# Fitting a nanobody to a DUF721 domain

How do you grip a helical surface where leucine, valine and alanine lie right beside glutamates? Covering the nonpolar groups is favorable, but taking water away from the charges has a cost. That is the problem posed by our target, a DUF721 domain-containing protein from the FCB group of bacteria. Every structure and binding outcome here is a prediction from a modeled interface, not a measurement.

The target sequence: MSLTSREDDARRSRHIVTLGEGISRCLRGLGIEDKHREQHALLAFQSVVGELVGQAVAENVEAKEIRKGELVVMVRQDALRHRLLFERDRIQNCLNEAAGGNVVRSIRFWR

The starting nanobody: DVQLVESGGGLVQPGGSLRLSCAASESIIRIIVLAWYRQGPGEQRELVAVIVGSSYIRYADSVKGRFTISRDNAKNMVYLLMSNLRPEDTAVYYCNRGRRPPWGQGTQVTVSS

Modelled complex:
């Protein structure tokens, strides 16, 4: 059982957790699951773009962050931005599939 | 629109190995995200492994170093090689396109001493 278990295990009291209970993913209502899924979406970004539009394109774009469901992608070249815009819905869907949840709800392209 | 059918489960002793298979009804070459999930008794379905294309692979912490996900696009198959199995790996295992209904029937893996 992981040491990252149970949030009621904030250790404010001096009780002993018996039976190896650890935290078992109990923070659903606090948005912790969404932050983990966002991280996984960001980590998958390069592979998703590489499969959809090509490795050379993927190497010239960067996912920066997800903020309130909006993924920010840096793209210097206008031609590449056009290609990413054409595939935007597929990119979004694949990122959410890889993350296991609907954490990307829009994509913004920045220079 | 793609059916994914799981197989290869069974009863195995702790420390043993199994390979699960997932047969697709159509070509999977354009299915970018494929994953294995499992659901133990009284538990929610949880991600075990995900493969994106041929290059990005992620595992649940509980199975890292023991399980290997792979895909064979030519055969339209996804595999989960499980080794050093433990009783807590007992579950129905499902193959899916990233947590998208409908789910298949799954394949039961039981690890019992």
């Amino acid at each position: 059982m992981s040491l990252t278990s149970r949030e009621d295990d904030a250790r404010r009291s001096r009780h002993i957790v018996t039976l190896g209970e650890g935290i078992s993913r109990c923070l659903r209502g606090l948005g912790i699951e969404d932050k983990h899924r966002e991280q996984h979406a960001l980590l998958a970004f390069q592979s998703v773009v590489g499969e959809l539009v090509g490795q050379a394109v993927a190497e010239n774009v960067e996912a920066k962050e997800i903020r309130k469901g909006e993924l920010v992608v840096m793209v210097r070249q206008d031609a590449l931005r056009h290609r990413l815009l054409f595939e935007r819905d597929r990119i979004q869907n694949c990122l959410n599939e890889a993350a296991g949840g609907n954490v990307v709800r829009s994509i913004r392209f920045w220079r | 629109d793609v059916q994914l059918v799981e197989s290869g489960g069974g009863l195995v002793q702790p420390g043993g190995s199994l390979r699960l298979s997932c047969a697709a009804s159509e070509s999977i070459i354009r299915i970018i995200v494929l994953a294995w999930y499992r659901q133990g008794p009284g538990e929610q379905r949880e991600l075990v492994a995900v493969i994106v294309g041929s290059s990005y692979i992620r595992y649940a912490d509980s199975v890292k170093g023991r399980f290997t996900i792979s895909r064979d696009n030519a055969k339209n198959m996804v595999y989960l090689l499980m080794s050093n199995l433990r009783p807590e790996d007992t579950a129905v295992y499902y193959c899916n396109r990233g947590r998208r209904p409908p789910w298949g029937q799954g394949t039961q893996v039981t690890v019992s001493s």

Numbering runs sequentially along each chain, without an antibody scheme. Each mutant is built on the running best, initially this nanobody.

## 1. I32L

We begin in the binder's CDR1, where I32 rests against target E51, L52 and C94. After I32L, the modeled interface is plausibly far less stable. No reliable bound arrangement emerges. Leucine has the same volume but branches farther from the backbone, so shape may matter here.

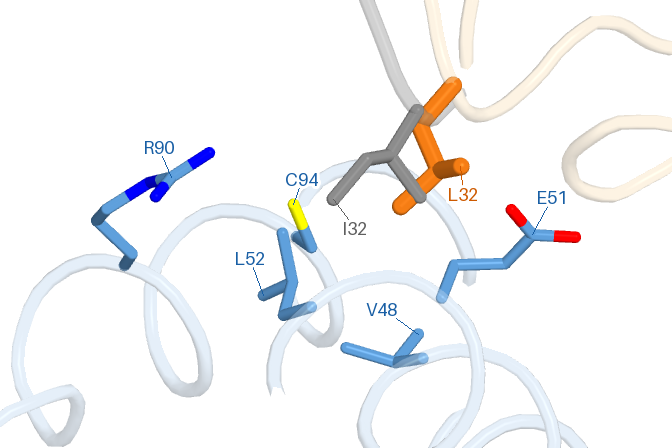
I32L, with the old side chain gray, the new one orange, and target V48, E51, L52, R90 and C94 blue. In every panel, a dashed line is a polar contact in that particular model; the description keeps to bonds found in a majority of the models.

## 2. I32W

Now tryptophan replaces that isoleucine against target E51, L52 and C94. This mutant is predicted to be a much worse binder than the running best. It finds no convincing placement, perhaps because the indole is too large for the space.

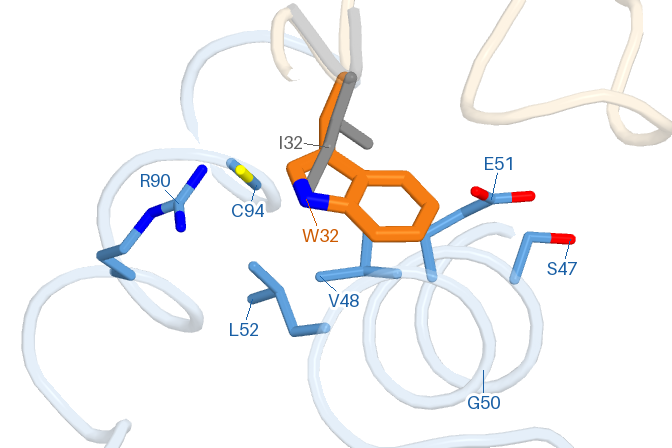
I32W laid onto the earlier design's pose, near target E51, L52 and C94.

## 3. P101A

Binder P101, in CDR3, has no lasting target contact. With P101A, predicted affinity climbs sharply. Alanine makes no steady contact either, but the binder repositions and its R99 settles against target E97. Removing proline's backbone constraint may let the loop fit better. This becomes the running best.

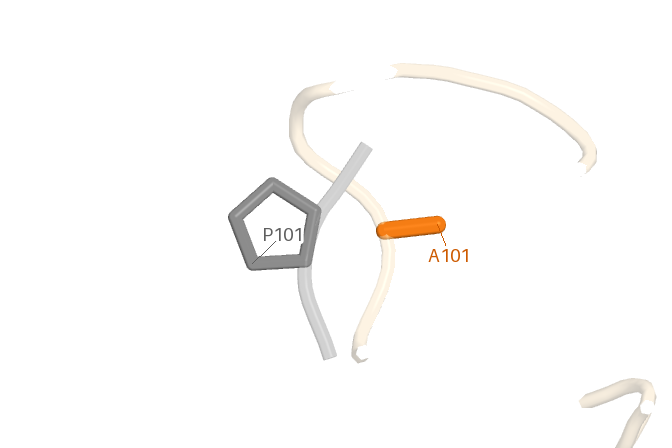
P101A, with the old binder laid onto the new pose and no target residue close enough to draw.

## 4. I29S and A101P

Here CDR1 takes I29S while A101P restores the proline; neither old residue steadily touches the target. The mutant shows poorer predicted binding. The binder moves, and its R100 gains a salt bridge to target E97, while its R99 loses packing and a backbone hydrogen bond there. Given mutant 3, proline is the likelier cause.

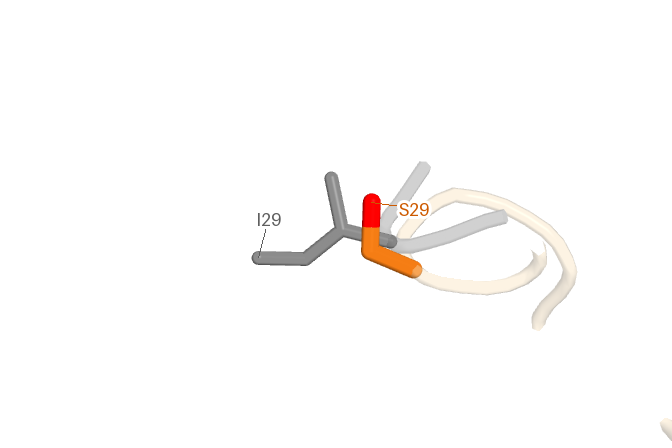
I29S, with no target residue close enough to draw.

## 5. I32T

We return to binder I32, against target E51, L52 and C94. The binder bearing I32T is predicted to underperform the running best. In a shifted pose, threonine keeps E51 and C94 but loses L52. It branches like isoleucine, yet is probably too short and polar to cover the patch.

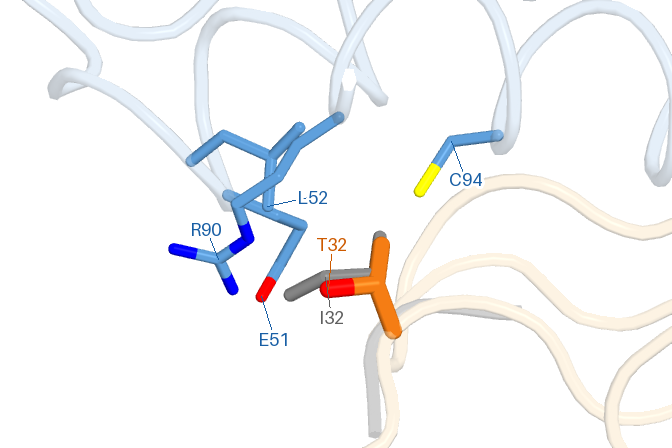
I32T near target E51, L52 and C94.

## 6. R58Y

In CDR2, binder R58 lies against target H40 and hydrogen-bonds to the backbone of target A98 and A99. With R58Y, modeled engagement likely fades a great deal. Tyrosine keeps H40, drops the hydrogen bonds, and the pose changes. The rigid ring may be hard to accommodate, so we cannot simply blame the missing bonds.

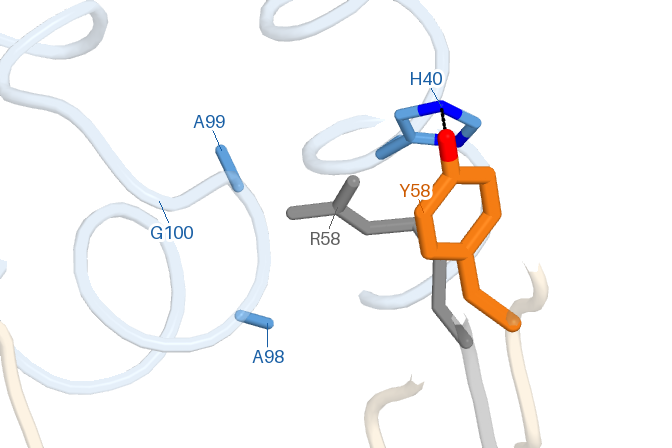
R58Y near target H40, A98 and A99.

## 7. V33T

Binder V33, in CDR1, nestles against target C94 and E97. After V33T, the predicted interface is plausibly much less stable. Threonine loses C94, although binder Y37 gains a hydrogen bond to target E97 and binder L47 meets target G100. We have only exchanged a methyl for a hydroxyl, which suggests this spot needs nonpolar surface.

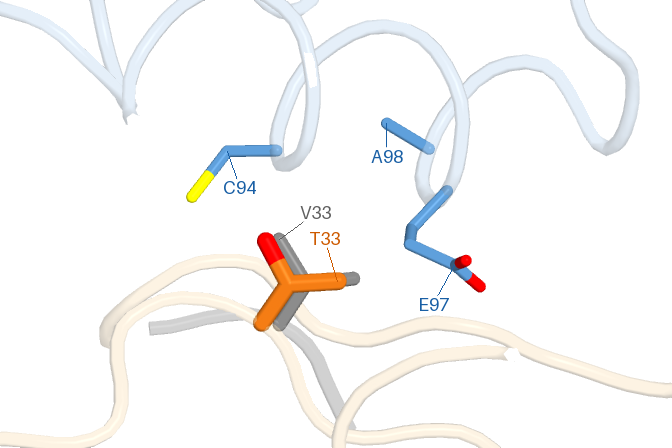
V33T near target C94, E97 and A98.

## 8. I32N

Next, asparagine replaces binder I32 at target E51, L52 and C94. We get a far worse predicted binder than the running best. The model cannot dock it with confidence. An amide probably pays to shed water here and receives little in return.

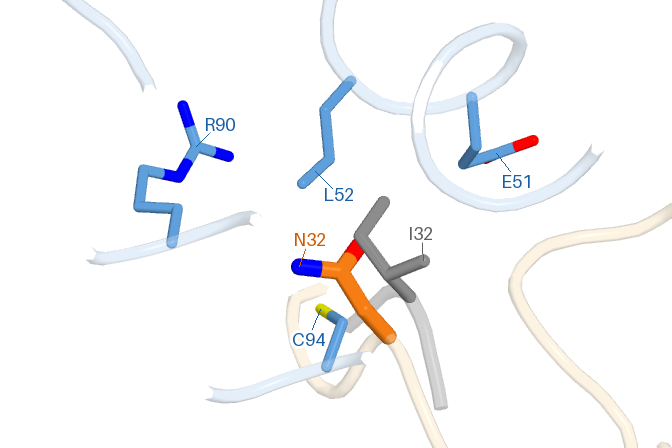
I32N near target E51, L52 and C94.

## 9. S55Y and Y56I

In CDR2, binder S55 grazes target S47, and binder Y56 covers target L43 and A44. Where S55Y and Y56I are made together, predicted affinity drops steeply. No dependable complex forms in the model. Added bulk at 55 or the missing ring at 56 could be responsible; this pair cannot separate them.

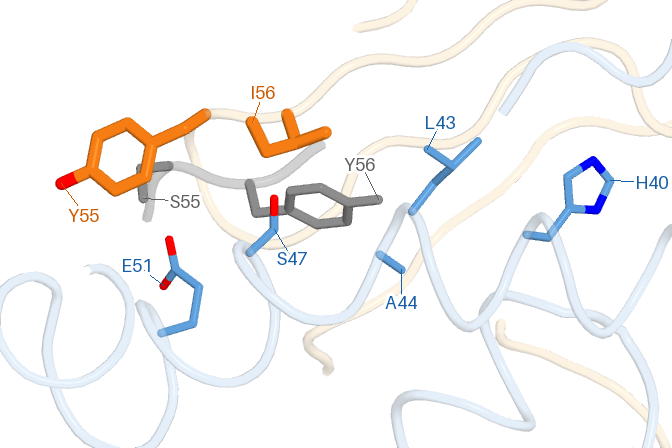
S55Y and Y56I near target L43, A44 and S47.

## 10. V50Y

Binder V50, also in CDR2, only brushes target E97 and A98. The V50Y mutant shows much poorer predicted binding. It has no trustworthy pose, so a light contact may not mean there is room for an aromatic ring.

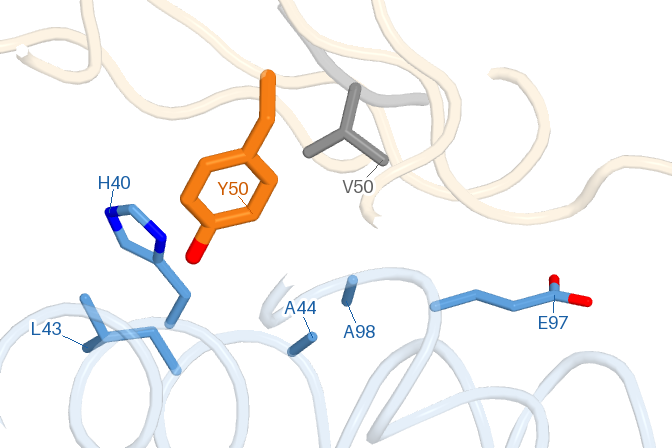
V50Y near target H40, E97 and A98.

## 11. R30T and V50I

Binder R30, in CDR1, skims target R90, while binder V50 skims target E97 and A98. With R30T and V50I, the binder is predicted to fall well short of the running best. T30 still skims R90 and I50 presses on A98, but the pose shifts and binder R99 no longer packs against target E97. That displacement may be the cost, though either substitution could cause it.

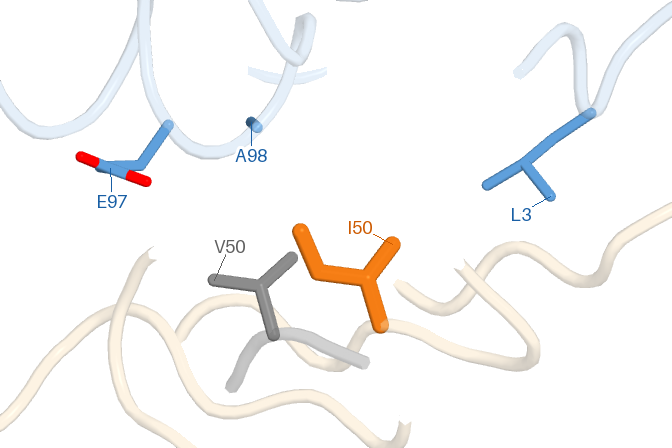
V50I near target E97 and A98.

## 12. I32L and S55T

We pair I32L, at target E51, L52 and C94, with S55T, where the binder's serine lightly touches target S47. Predicted engagement likely weakens. Leucine keeps all of isoleucine's partners, and threonine grazes target S47 and E51. These contacts do not explain the loss, although mutant 1 casts suspicion on leucine.

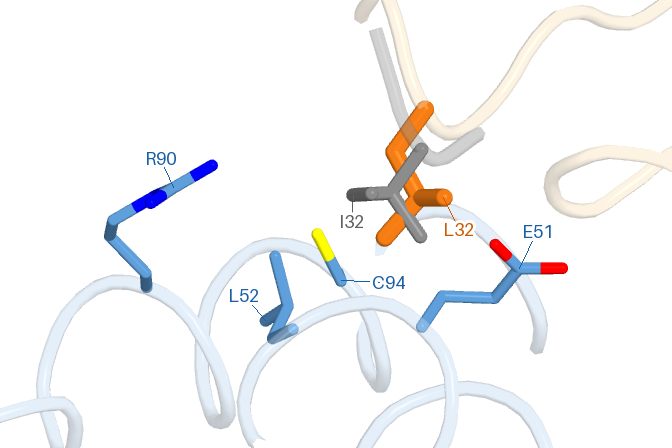
I32L near target E51, L52 and C94.

## 13. G53N

Binder G53, in CDR2, makes slight contact with target E51. After G53N, the modeled interface is plausibly less stable. Asparagine packs against E51 and hydrogen-bonds to it, while binder R58 loses its bond to the target A98 backbone. The loop may prefer glycine's flexibility to an extra hydrogen bond.

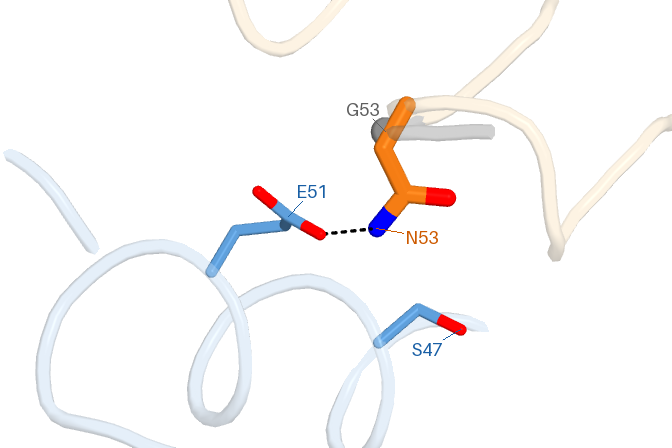
G53N near target S47 and E51.

## 14. S54H

Its neighbor, binder S54, also just reaches target E51. The S54H mutant is predicted to bind better than the running best. Histidine remains at the fringe, but the backbone of binder R30 gains a hydrogen bond to target R90, so the benefit may be indirect. We carry S54H forward.

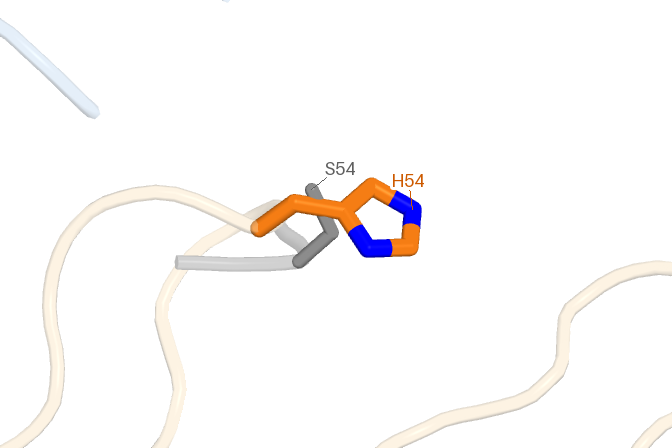
S54H, with no target residue close enough to draw.

## 15. I57M and R58G

Binder I57 has no steady target contact; binder R58 touches target H40 and A99 and hydrogen-bonds to the A98 and A99 backbone. With I57M and R58G, predicted affinity rises.

Neither new residue holds a contact. Binder R30 loses its bond to target R90, and binder Y56 its bond to the target H40 backbone, but binder L47 and R99 now pack against target G100. Removing bulk at 58 may let this target loop approach, which would also fit the tyrosine result, though methionine could contribute. Both substitutions join the running best.

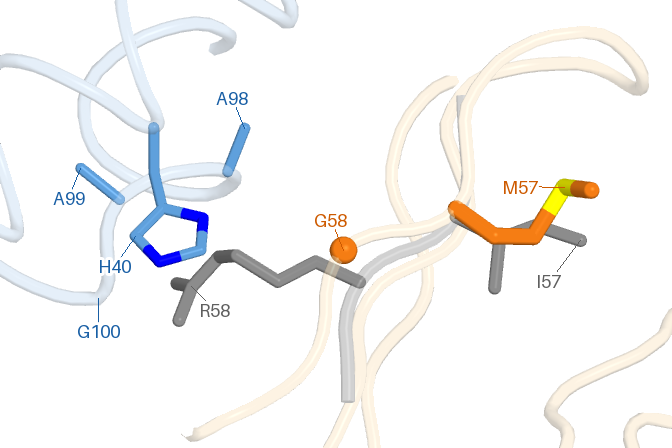
I57M and R58G near target H40, A98, A99 and G100.

## 16. L34M

Binder L34, in CDR1, makes no regular contact with the target. L34M gives much poorer predicted binding. Methionine makes none either, yet binder R99 loses its salt bridge, backbone hydrogen bond and packing with target E97. Perhaps leucine supports CDR3 from within the fold.

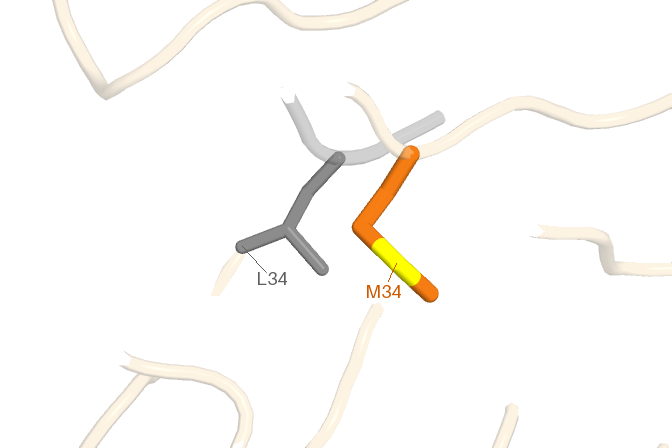
L34M, with no target residue close enough to draw.

## 17. Y59H and R99H

Binder Y59, in CDR2, grazes target H40. Binder R99 forms a salt bridge and backbone hydrogen bond with target E97, lies along target E97, G100 and G101, and hydrogen-bonds to target N102. Bearing Y59H and R99H, the binder is predicted to underperform the running best by a wide margin. No credible pose remains. Histidine lacks arginine's reach and dependable charge, making R99H the natural suspect, but it is not tested alone.

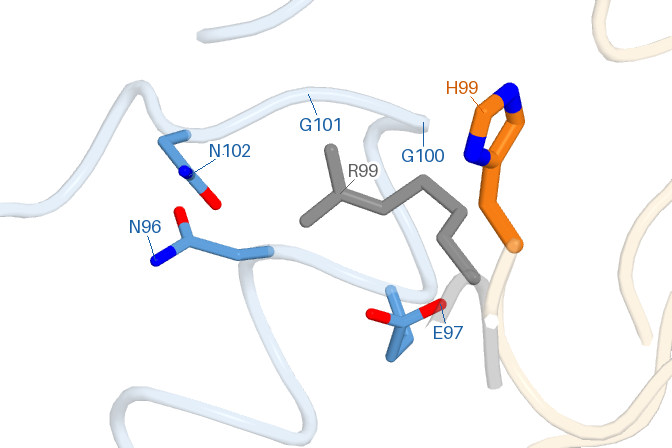
R99H laid onto the earlier design's pose, near target E97, G100, G101 and N102.

## 18. I32L

We revisit I32L on the current running best, where isoleucine still meets target E51, L52 and C94. Modeled engagement likely fades. Leucine keeps E51 and C94 but trades L52 for target V48, again suggesting that its branching fits this patch less well.

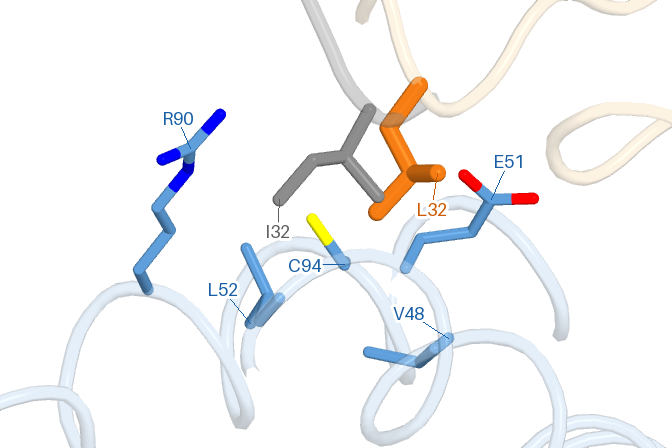
I32L near target V48, E51, L52 and C94.

## 19. I29S and R100N

Neither binder I29 nor binder R100 now has a persistent target contact. After I29S and R100N, the predicted interface is plausibly as stable as before. The replacements make no steady contacts either, and both positions appear tolerant, which further implicates proline in mutant 4. The running best stays.

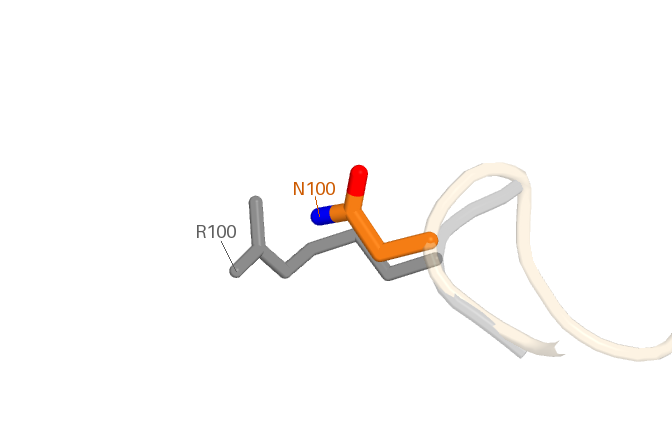
R100N, with no target residue close enough to draw.

## What this target wants

The best design carries S54H, I57M, R58G and P101A. Its modeled interface is confident, and it is predicted to bind far better than the start.

Its sequence: DVQLVESGGGLVQPGGSLRLSCAASESIIRIIVLAWYRQGPGEQRELVAVIVGHSYMGYADSVKGRFTISRDNAKNMVYLLMSNLRPEDTAVYYCNRGRRAPWGQGTQVTVSS

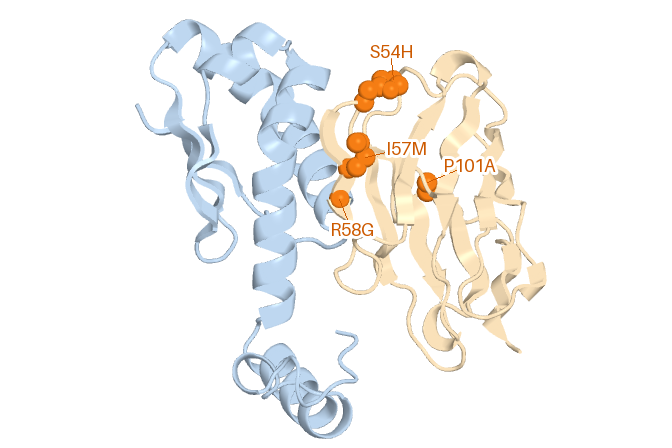
The final complex, with the target pale blue, the binder pale orange, and side chains that differ from the start as orange spheres.

The predictions favor a snug nonpolar center: isoleucine at binder 32 against target E51, L52 and C94, and valine at binder 33 against target C94 and E97. Binder V50 covers target A98, and binder V52 covers target S47 and V48. Alongside, binder S55 hydrogen-bonds to target S47, while the ring of binder Y56 lies on target L43 and A44 and its side chain can reach target H40.

At target E97 and the following loop, the models favor a long, positive side chain, binder R99, with framework L47 against target G100. They also favor binder residues that seem to help indirectly: L34, G53, H54, A101, and M57 together with G58.

In the binder, the predictions argue against polar groups at 32 and 33, leucine or tryptophan at 32, tyrosine at 50 or 58, and proline at 101. On this surface, they favor keeping the central packing and the R99 contacts over adding a hydrogen bond elsewhere.